The target is an antitoxin VbhA family protein from Burkholderiaceae.

Target sequence: MAKKLNSTERQRELRERFRQADAISRLEGYEPDDFEEAQKERLIVGEITAEEFIAIMAAYAREGALGRMR

Starting nanobody, numbered sequentially along the chain: QVQLVETGGGLVQTGGSLRLSCKASGRTSRISWMGWFRQAPGKERDFVAKISRLGSIITYADSVKGRFTISRDNASNMVYLLMNNLKPEDTAVYYCAAAFRNYFLDDIEKEFAYWGQGTQVTVSS

Computed backbone of the complex, before any changes:
Amino acid sequence: MAKKLNSTERQRELRERFRQADAISRLEGYEPDDFEEAQKERLIVGEITAEEFIAIMAAYAREGALGRMR
Amino acid sequence: QVQLVETGGGLVQTGGSLRLSCKASGRTSRISWMGWFRQAPGKERDFVAKISRLGSIITYADSVKGRFTISRDNASNMVYLLMNNLKPEDTAVYYCAAAFRNYFLDDIEKEFAYWGQGTQVTVSS
Repeated sequence: MAKKLNSTERQRELRERFRQADAISRLEGYEPDDFEEAQKERLIVGEITAEEFIAIMAAYAREGALGRMR
Repeated sequence: QVQLVETGGGLVQTGGSLRLSCKASGRTSRISWMGWFRQAPGKERDFVAKISRLGSIITYADSVKGRFTISRDNASNMVYLLMNNLKPEDTAVYYCAAAFRNYFLDDIEKEFAYWGQGTQVTVSS
């Protein structure tokens, strides 16, 4: 059975944090790609921790696969 | 993959100025934040300043605001920290650091994936 790992309140908090961070990134000409959006959803629902999310995205960036930069 | 090398540290009198430089080399095109941290003897490493790739967002620690200026030159892959009105409390090893993204506004140091070796700044009274 799939378990909801984060509360509704925590999911709302995480979505707001990402909304603010994404707004900043867009000012700098960056658009998240589908991989980043998928990892954000994993963190929001509680499948991965913030530290795991950061490590995943850092590895993704090192592979040269990060989304669009201007 | 990304190497950061700081220069410009040294000994300076109270009230003096120094400019630190950080050269980034390697796969730098995906770095969106550069910053400076410092570690005084016997203390934890502290945030000093960070700057976004286009320079649209700059953040300073309260203790240096108004005295230090961070800037960057993306054509040369350089980041600078101009330190004015230096005080003995600014004595520390200063580290240049780089992050691919700032995904969480409150986890600044954890998002910095690359670090320089540090440059010593000593401010004499």

All structures and effects on binding described here were computed, not measured.

Round 1 introduced R101D+F104P into the binder's CDR3. R101 lay against the target's Y30, while F104 had no consistent partner. The pair was predicted to be damaging and was dropped. The variant could not be placed reliably on the target. Reversing a charge near the target's acidic E36, or constraining the loop with proline, could have been responsible.

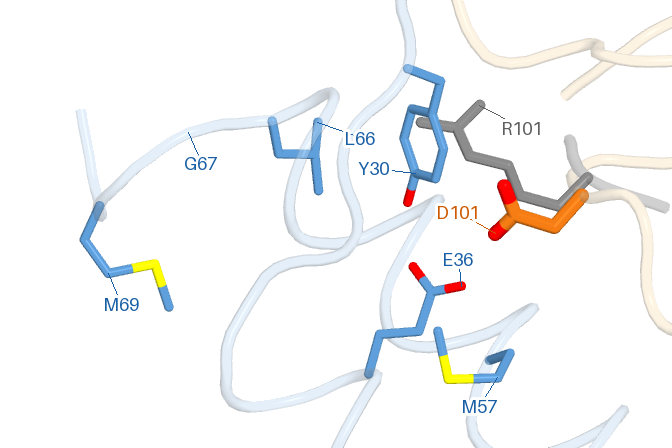
R101D near target Y30, E36 and M57, with the old side chain gray, the new one orange and target residues blue. Only one of the repeated predictions is pictured each time, with dashes for its possible hydrogen bonds; the text follows the consensus of the predictions, so the two can differ.

Round 2 tested F100M+R101K. The CDR3 ring of F100 rested on target A61, R62 and L66, and R101 met target Y30. The modelled interaction got weaker, and no dependable binding arrangement emerged. Methionine kept the hydrophobicity and lysine the charge, so the flat shape of the ring or of arginine's guanidinium group may have mattered.

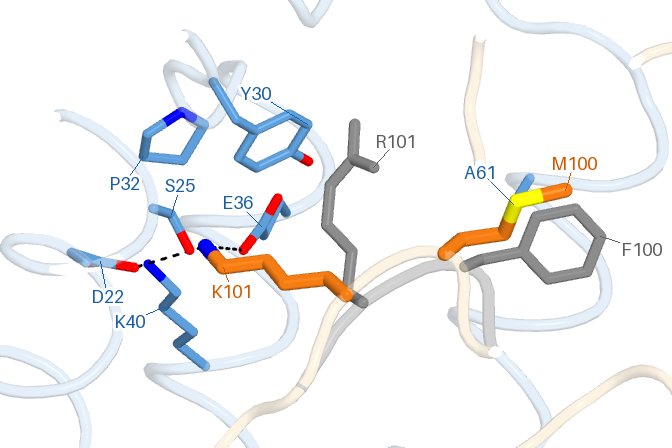
F100M+R101K near target Y30, E36 and A61.

Round 3 made G55A+Y103E. G55 in CDR2 only brushed target E28, whereas Y103 in CDR3 contacted target F18, E36 and F53. This variant came out behind in the prediction, with its position on the target uncertain. Glutamate would plausibly be a poor fit between aromatic rings and another acid, although the alanine could also have contributed.

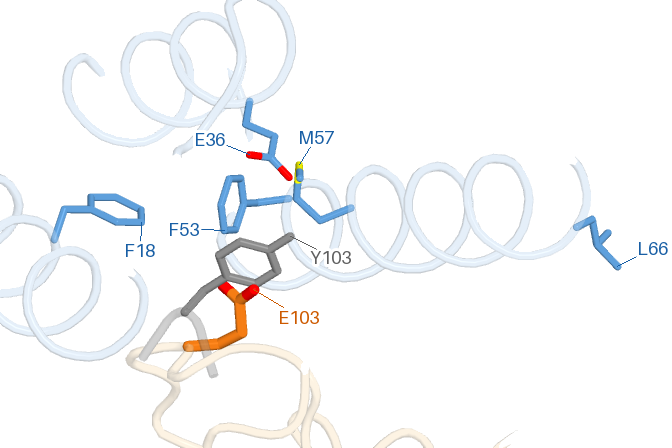
Y103E among target F18, E36, F53 and M57.

Round 4 combined R53Y+G55K in CDR2. R53 hydrogen-bonded to target E28 through its backbone, and G55 grazed the same residue. The mutations were predicted to be tolerated but brought no clear gain, so the starting design remained the running best. Y53 kept the bond and K55 the light contact, probably because a backbone bond can survive a change of side chain.

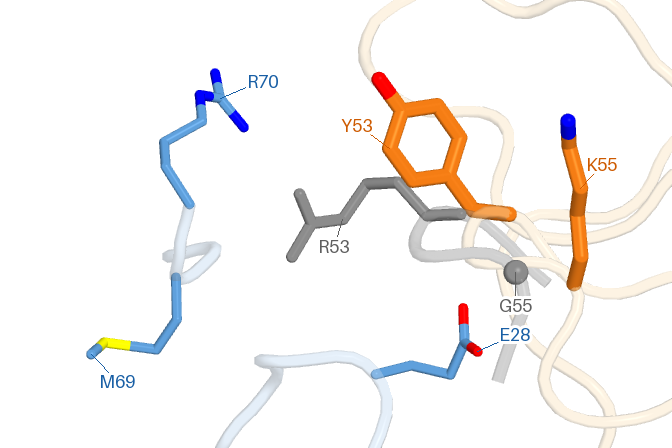
R53Y+G55K with target E28, M69 and R70.

Round 5 brought S52M+F100Y. S52 in CDR2 touched and hydrogen-bonded to target E28, while F100 lay on target A61, R62 and L66. The pair was predicted to be advantageous and became the running best. M52 gave up the hydrogen bond but reached target I24 as well as E28, and Y100 stayed on A61 and R62. The binder's G55 gained a backbone bond to E28, and its S56 settled against target L27 and E28. A closer CDR2 fit may explain the gain, though neither mutation was tested alone.

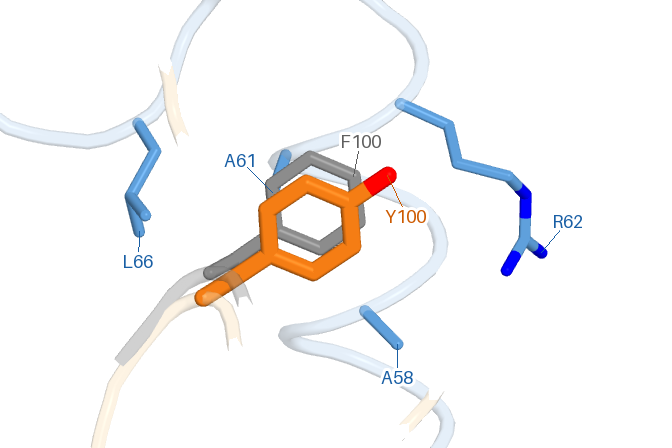
F100Y beside target A58, A61, R62 and L66.

Round 6 applied R30N+L54S. R30 in CDR1 touched target G64 and hydrogen-bonded to its backbone. L54 in CDR2 leaned on target E28 and bonded to it through the binder's backbone. The variant was predicted to bind much worse and was discarded. New hydrogen bonds joined N30 to the backbone of target A61, S54 to E28, and binder Y114 to target R62. However, binder G55 and S56 lost their backbone bonds to E28, and S56 left target L27. The new bonds apparently could not make up for a loosened CDR2 or a shorter residue 30.

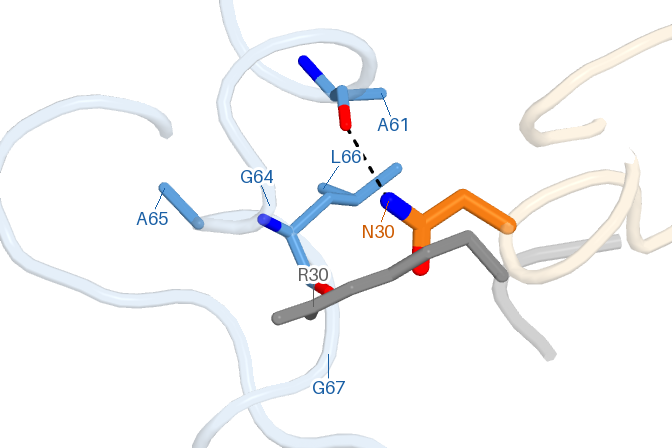
R30N near target A61, G64 and A65.

Round 7 tested G55L+Y103F. G55 supplied a backbone bond to target E28. Y103 contacted target F18, F53 and M57 and hydrogen-bonded to E36. These mutations were expected to hurt badly, and the complex had no trustworthy placement. Phenylalanine lacked the hydroxyl for the E36 bond, and leucine may have disturbed CDR2. Since lysine had been accommodated at 55, size alone was an unlikely explanation.

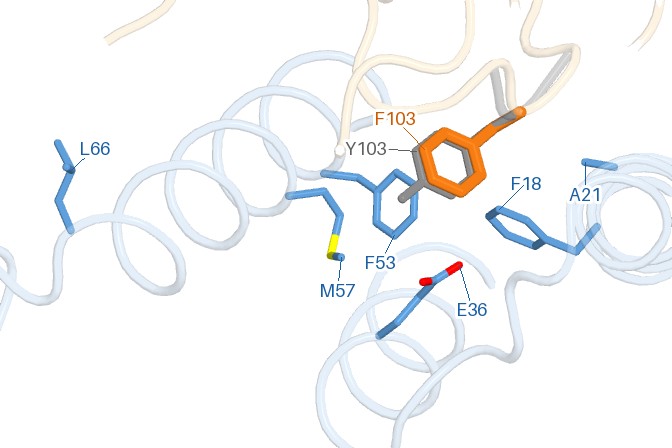
Y103F among target F18, E36, F53 and M57.

Round 8 introduced S56V+Y100I. S56 touched target L27 and held E28 through both backbone and side chain, while Y100 covered target A61 and R62. The modelled interaction became far weaker, leaving the binding geometry unresolved. Valine could not replace serine's hydroxyl, nor isoleucine a flat ring, and either loss might have been costly.

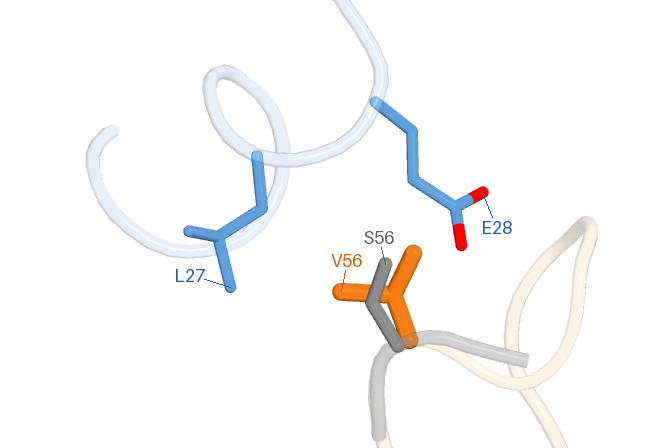
S56V laid onto the earlier design's pose, beside target L27 and E28.

Round 9 made I57K+A113D. I57 in CDR2 rested on target L27, and A113 in CDR3 had no regular contact. The variant came out ahead in the prediction, and both mutations were carried forward. K57 lay against target I24, presumably through the hydrocarbon part of its side chain, and D113 just reached target A58. These modest contacts did not clearly explain the gain. The bond from binder Y103 to target E36 disappeared, suggesting that it was dispensable.

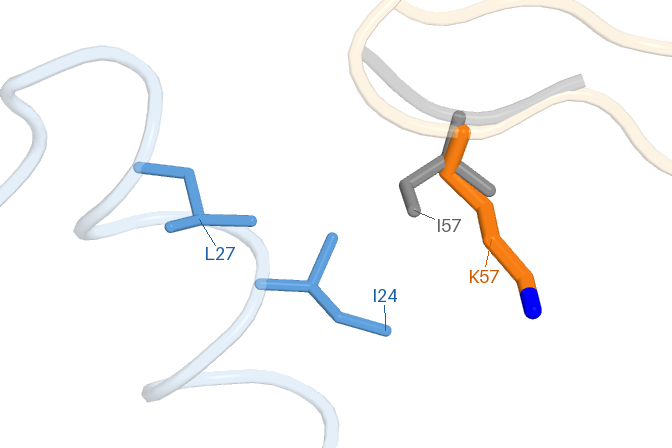
I57K beside target I24 and L27.

Round 10 combined R30S+F104Y. R30 lay on target G64. F104 now contacted target A21 and I24, with a backbone bond to target R17. The pair was predicted to be severely damaging and was rejected. S30 only skimmed target A65 and M69, and Y104 kept just A21. Binder R27 picked up M69, but R101 lost a hydrogen bond to target S25 and K110 its salt bridge to target E51. The scattered losses suggested a poorer overall seating, which either mutation could have caused.

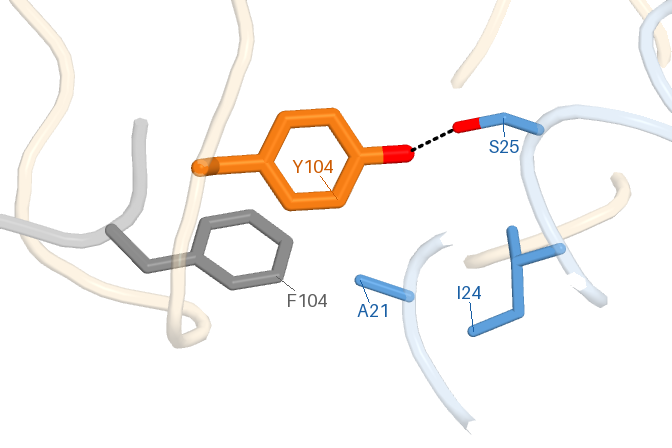
F104Y near target A21, I24 and S25, with the old binder laid onto the new pose.

Round 11 tested M52F+Y103N. M52 contacted target I24 and E28, and Y103 sat against target F18, E36, F53 and M57. Predicted binding was much worse, and no credible docking arrangement was found. Small, polar asparagine would cover that largely hydrophobic patch poorly, and a rigid ring might not fit where methionine had.

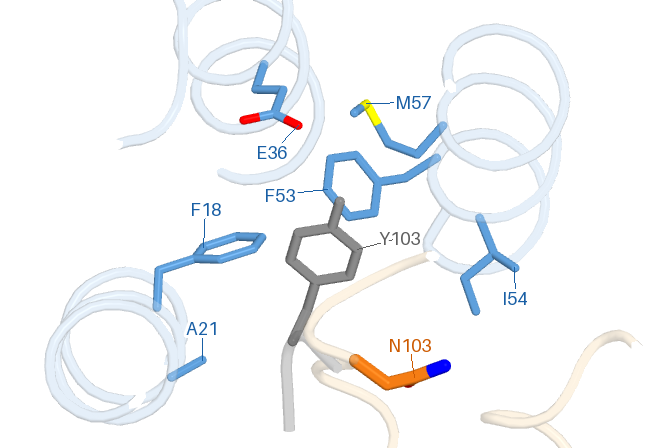
Y103N among target F18, E36, F53 and M57.

Round 12 applied N102F+F104Y in CDR3. N102 lightly touched target A21, while F104 met target A21 and I24 and made its backbone bond to R17. The modelled interaction got stronger, making this the running best. Y104 preserved all those contacts, F102 remained only lightly engaged, and the binder's framework residue Q1 came against target R62. The contacts left the gain largely unexplained. Still, F104Y had now appeared in both a loss and a gain, which pointed to R30S as the likelier culprit in round 10.

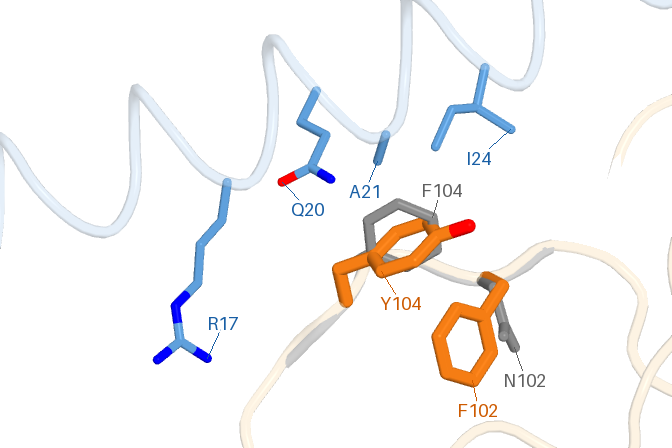
N102F+F104Y near target R17, Q20, A21 and I24.

Round 13 introduced Y104I+L105I. Y104 engaged target R17, A21 and I24, and its CDR3 neighbour L105 nestled against target L43, F53 and I54. The variant fell far behind in the prediction and could not be positioned with any certainty. Both replacements were hydrophobic, but isoleucine branches next to the backbone, which may have spoiled the loop's shape or its fit to these helices.

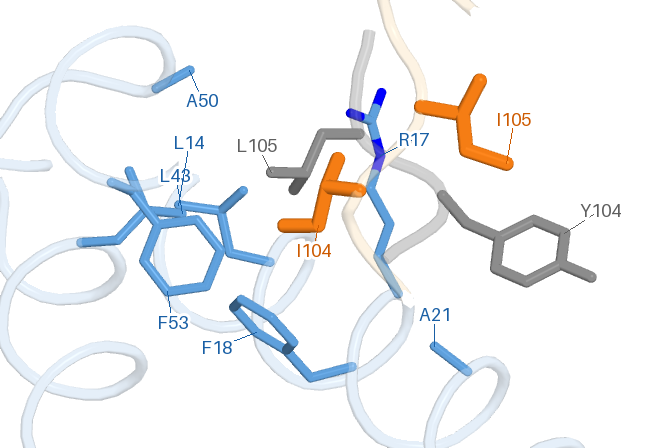
Y104I+L105I near target R17, A21, L43 and F53.

Round 14 made R30W+Y104A. R30 lay along target G64 and A65 and hydrogen-bonded to the backbone of A61. Y104 covered target A21 and I24 and bonded to R17. The pair was expected to hurt considerably. W30 kept the packing without the hydrogen bond, and A104 made only glancing contacts. The binder shifted, bringing its I108 onto target I54 but pulling L105 off target L43 and F53 and Q1 off R62. The ring at 104 may have helped hold CDR3 in place, though R30W confounded that reading.

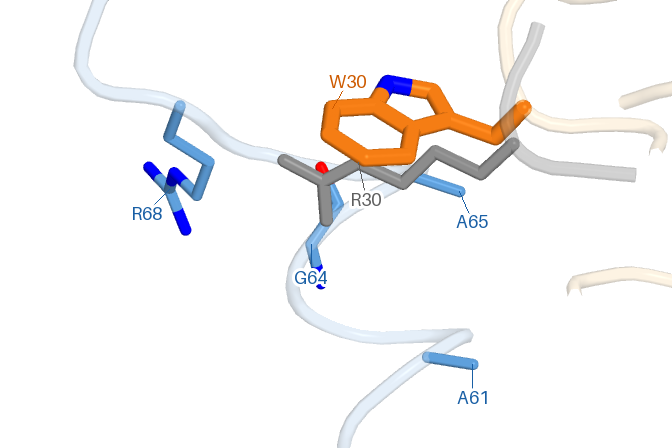
R30W near target A61, G64, A65 and R68.

Round 15 tested S56Y+Y103S. S56 touched target L27 and hydrogen-bonded to E28, while Y103 lay on target F18, F53 and M57. The mutations were predicted to be highly damaging, and the resulting complex was poorly defined. Each position kept a hydroxyl, but tyrosine probably crowded the E28 site, while serine would have left the hydrophobic patch uncovered.

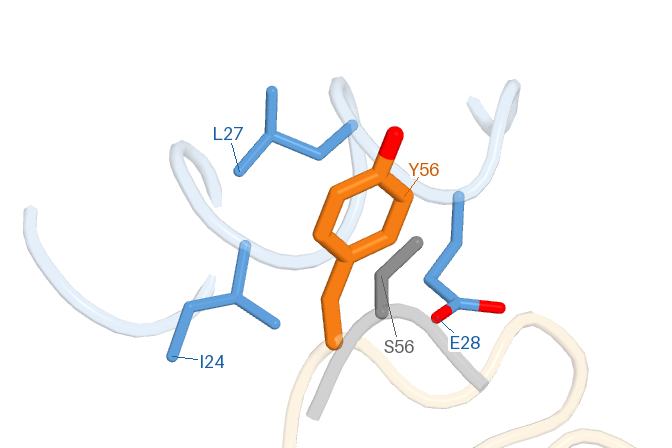
S56Y beside target I24, L27 and E28.

Round 16 combined R27N+R30L in CDR1. R27 merely brushed target A65, whereas R30 contacted target G64 and A65 and bonded to the backbone of A61. The variant was predicted to bind far worse. N27 kept the faint contact, L30 retained only A65, and binder Q1 left target R62. Because residue 27 changed so little, the likelier cause was the loss of arginine's combined reach and hydrogen bonding at 30.

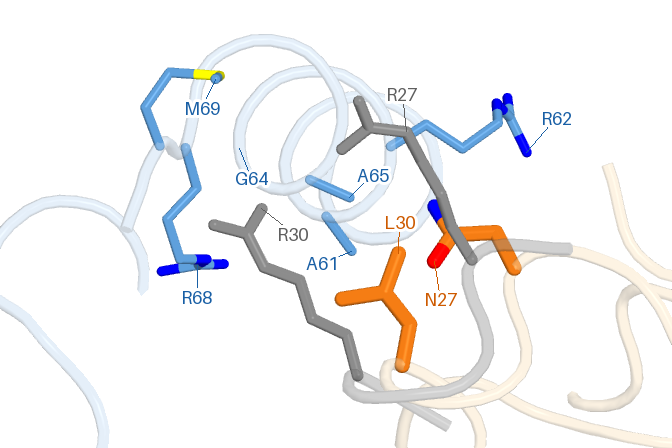
R27N+R30L near target A61, R62, G64 and A65.

Round 17 applied L54P+S56T. Both original residues touched target E28 and bonded to it through their backbones, and S56 also used its hydroxyl and contacted target L27. The modelled interaction weakened sharply. Neither new residue kept a lasting contact, and binder R53 and G55 lost their bonds to E28 too. Proline has no backbone NH to donate, so it plausibly disrupted the whole arrangement, perhaps aided by threonine's extra methyl group.

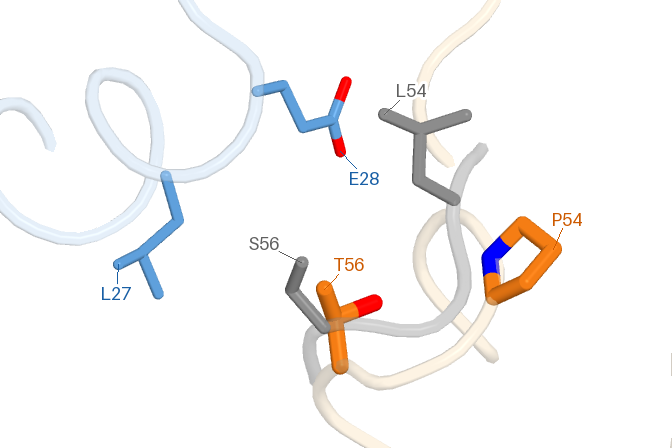
L54P+S56T near target L27 and E28.

The best design overall came from round 12. It carried S52M+I57K+F100Y+N102F+F104Y+A113D and was predicted to bind far better than the start, with a confidently modelled interface.

Final sequence: QVQLVETGGGLVQTGGSLRLSCKASGRTSRISWMGWFRQAPGKERDFVAKIMRLGSKITYADSVKGRFTISRDNASNMVYLLMNNLKPEDTAVYYCAAAYRFYYLDDIEKEFDYWGQGTQVTVSS

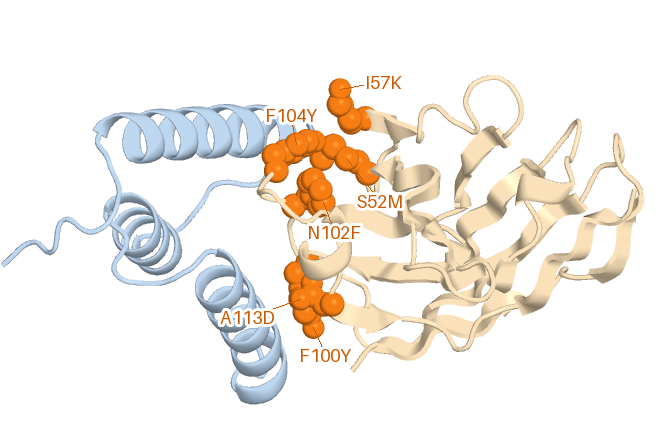
The final complex, with the target pale blue, the binder pale orange and the side chains that differ from the start as orange spheres.

Against this target, the predictions favor a CDR2 whose backbone at 53 to 56 hydrogen-bonds to target E28, with a small serine at 56 and a flexible, hydrophobic methionine at 52 reaching target I24. In CDR3 they favor aromatic rings: Y100 on target A58, A61 and R62, Y103 on target F18, F53 and M57, and Y104 on target A21 and I24. Beside these, L105 fits against target L43, F53 and I54. Charged binder residues complete the modelled interface, with R101 pairing with target E36, D106 with target R10 and R17, and K110 with target E51, although 106 and 110 were never varied. In CDR1, R30 supplies a long hydrogen-bond donor for the target backbone around A61 to G64.

The predictions disfavor replacing R30, R101, S56 or Y103, removing the ring at 100 or 104, and putting proline into the E28-binding loop. Since every round changed two residues, these preferences are inferences, firmest at 30, 56 and 103, where several different replacements all accompanied weaker predicted binding.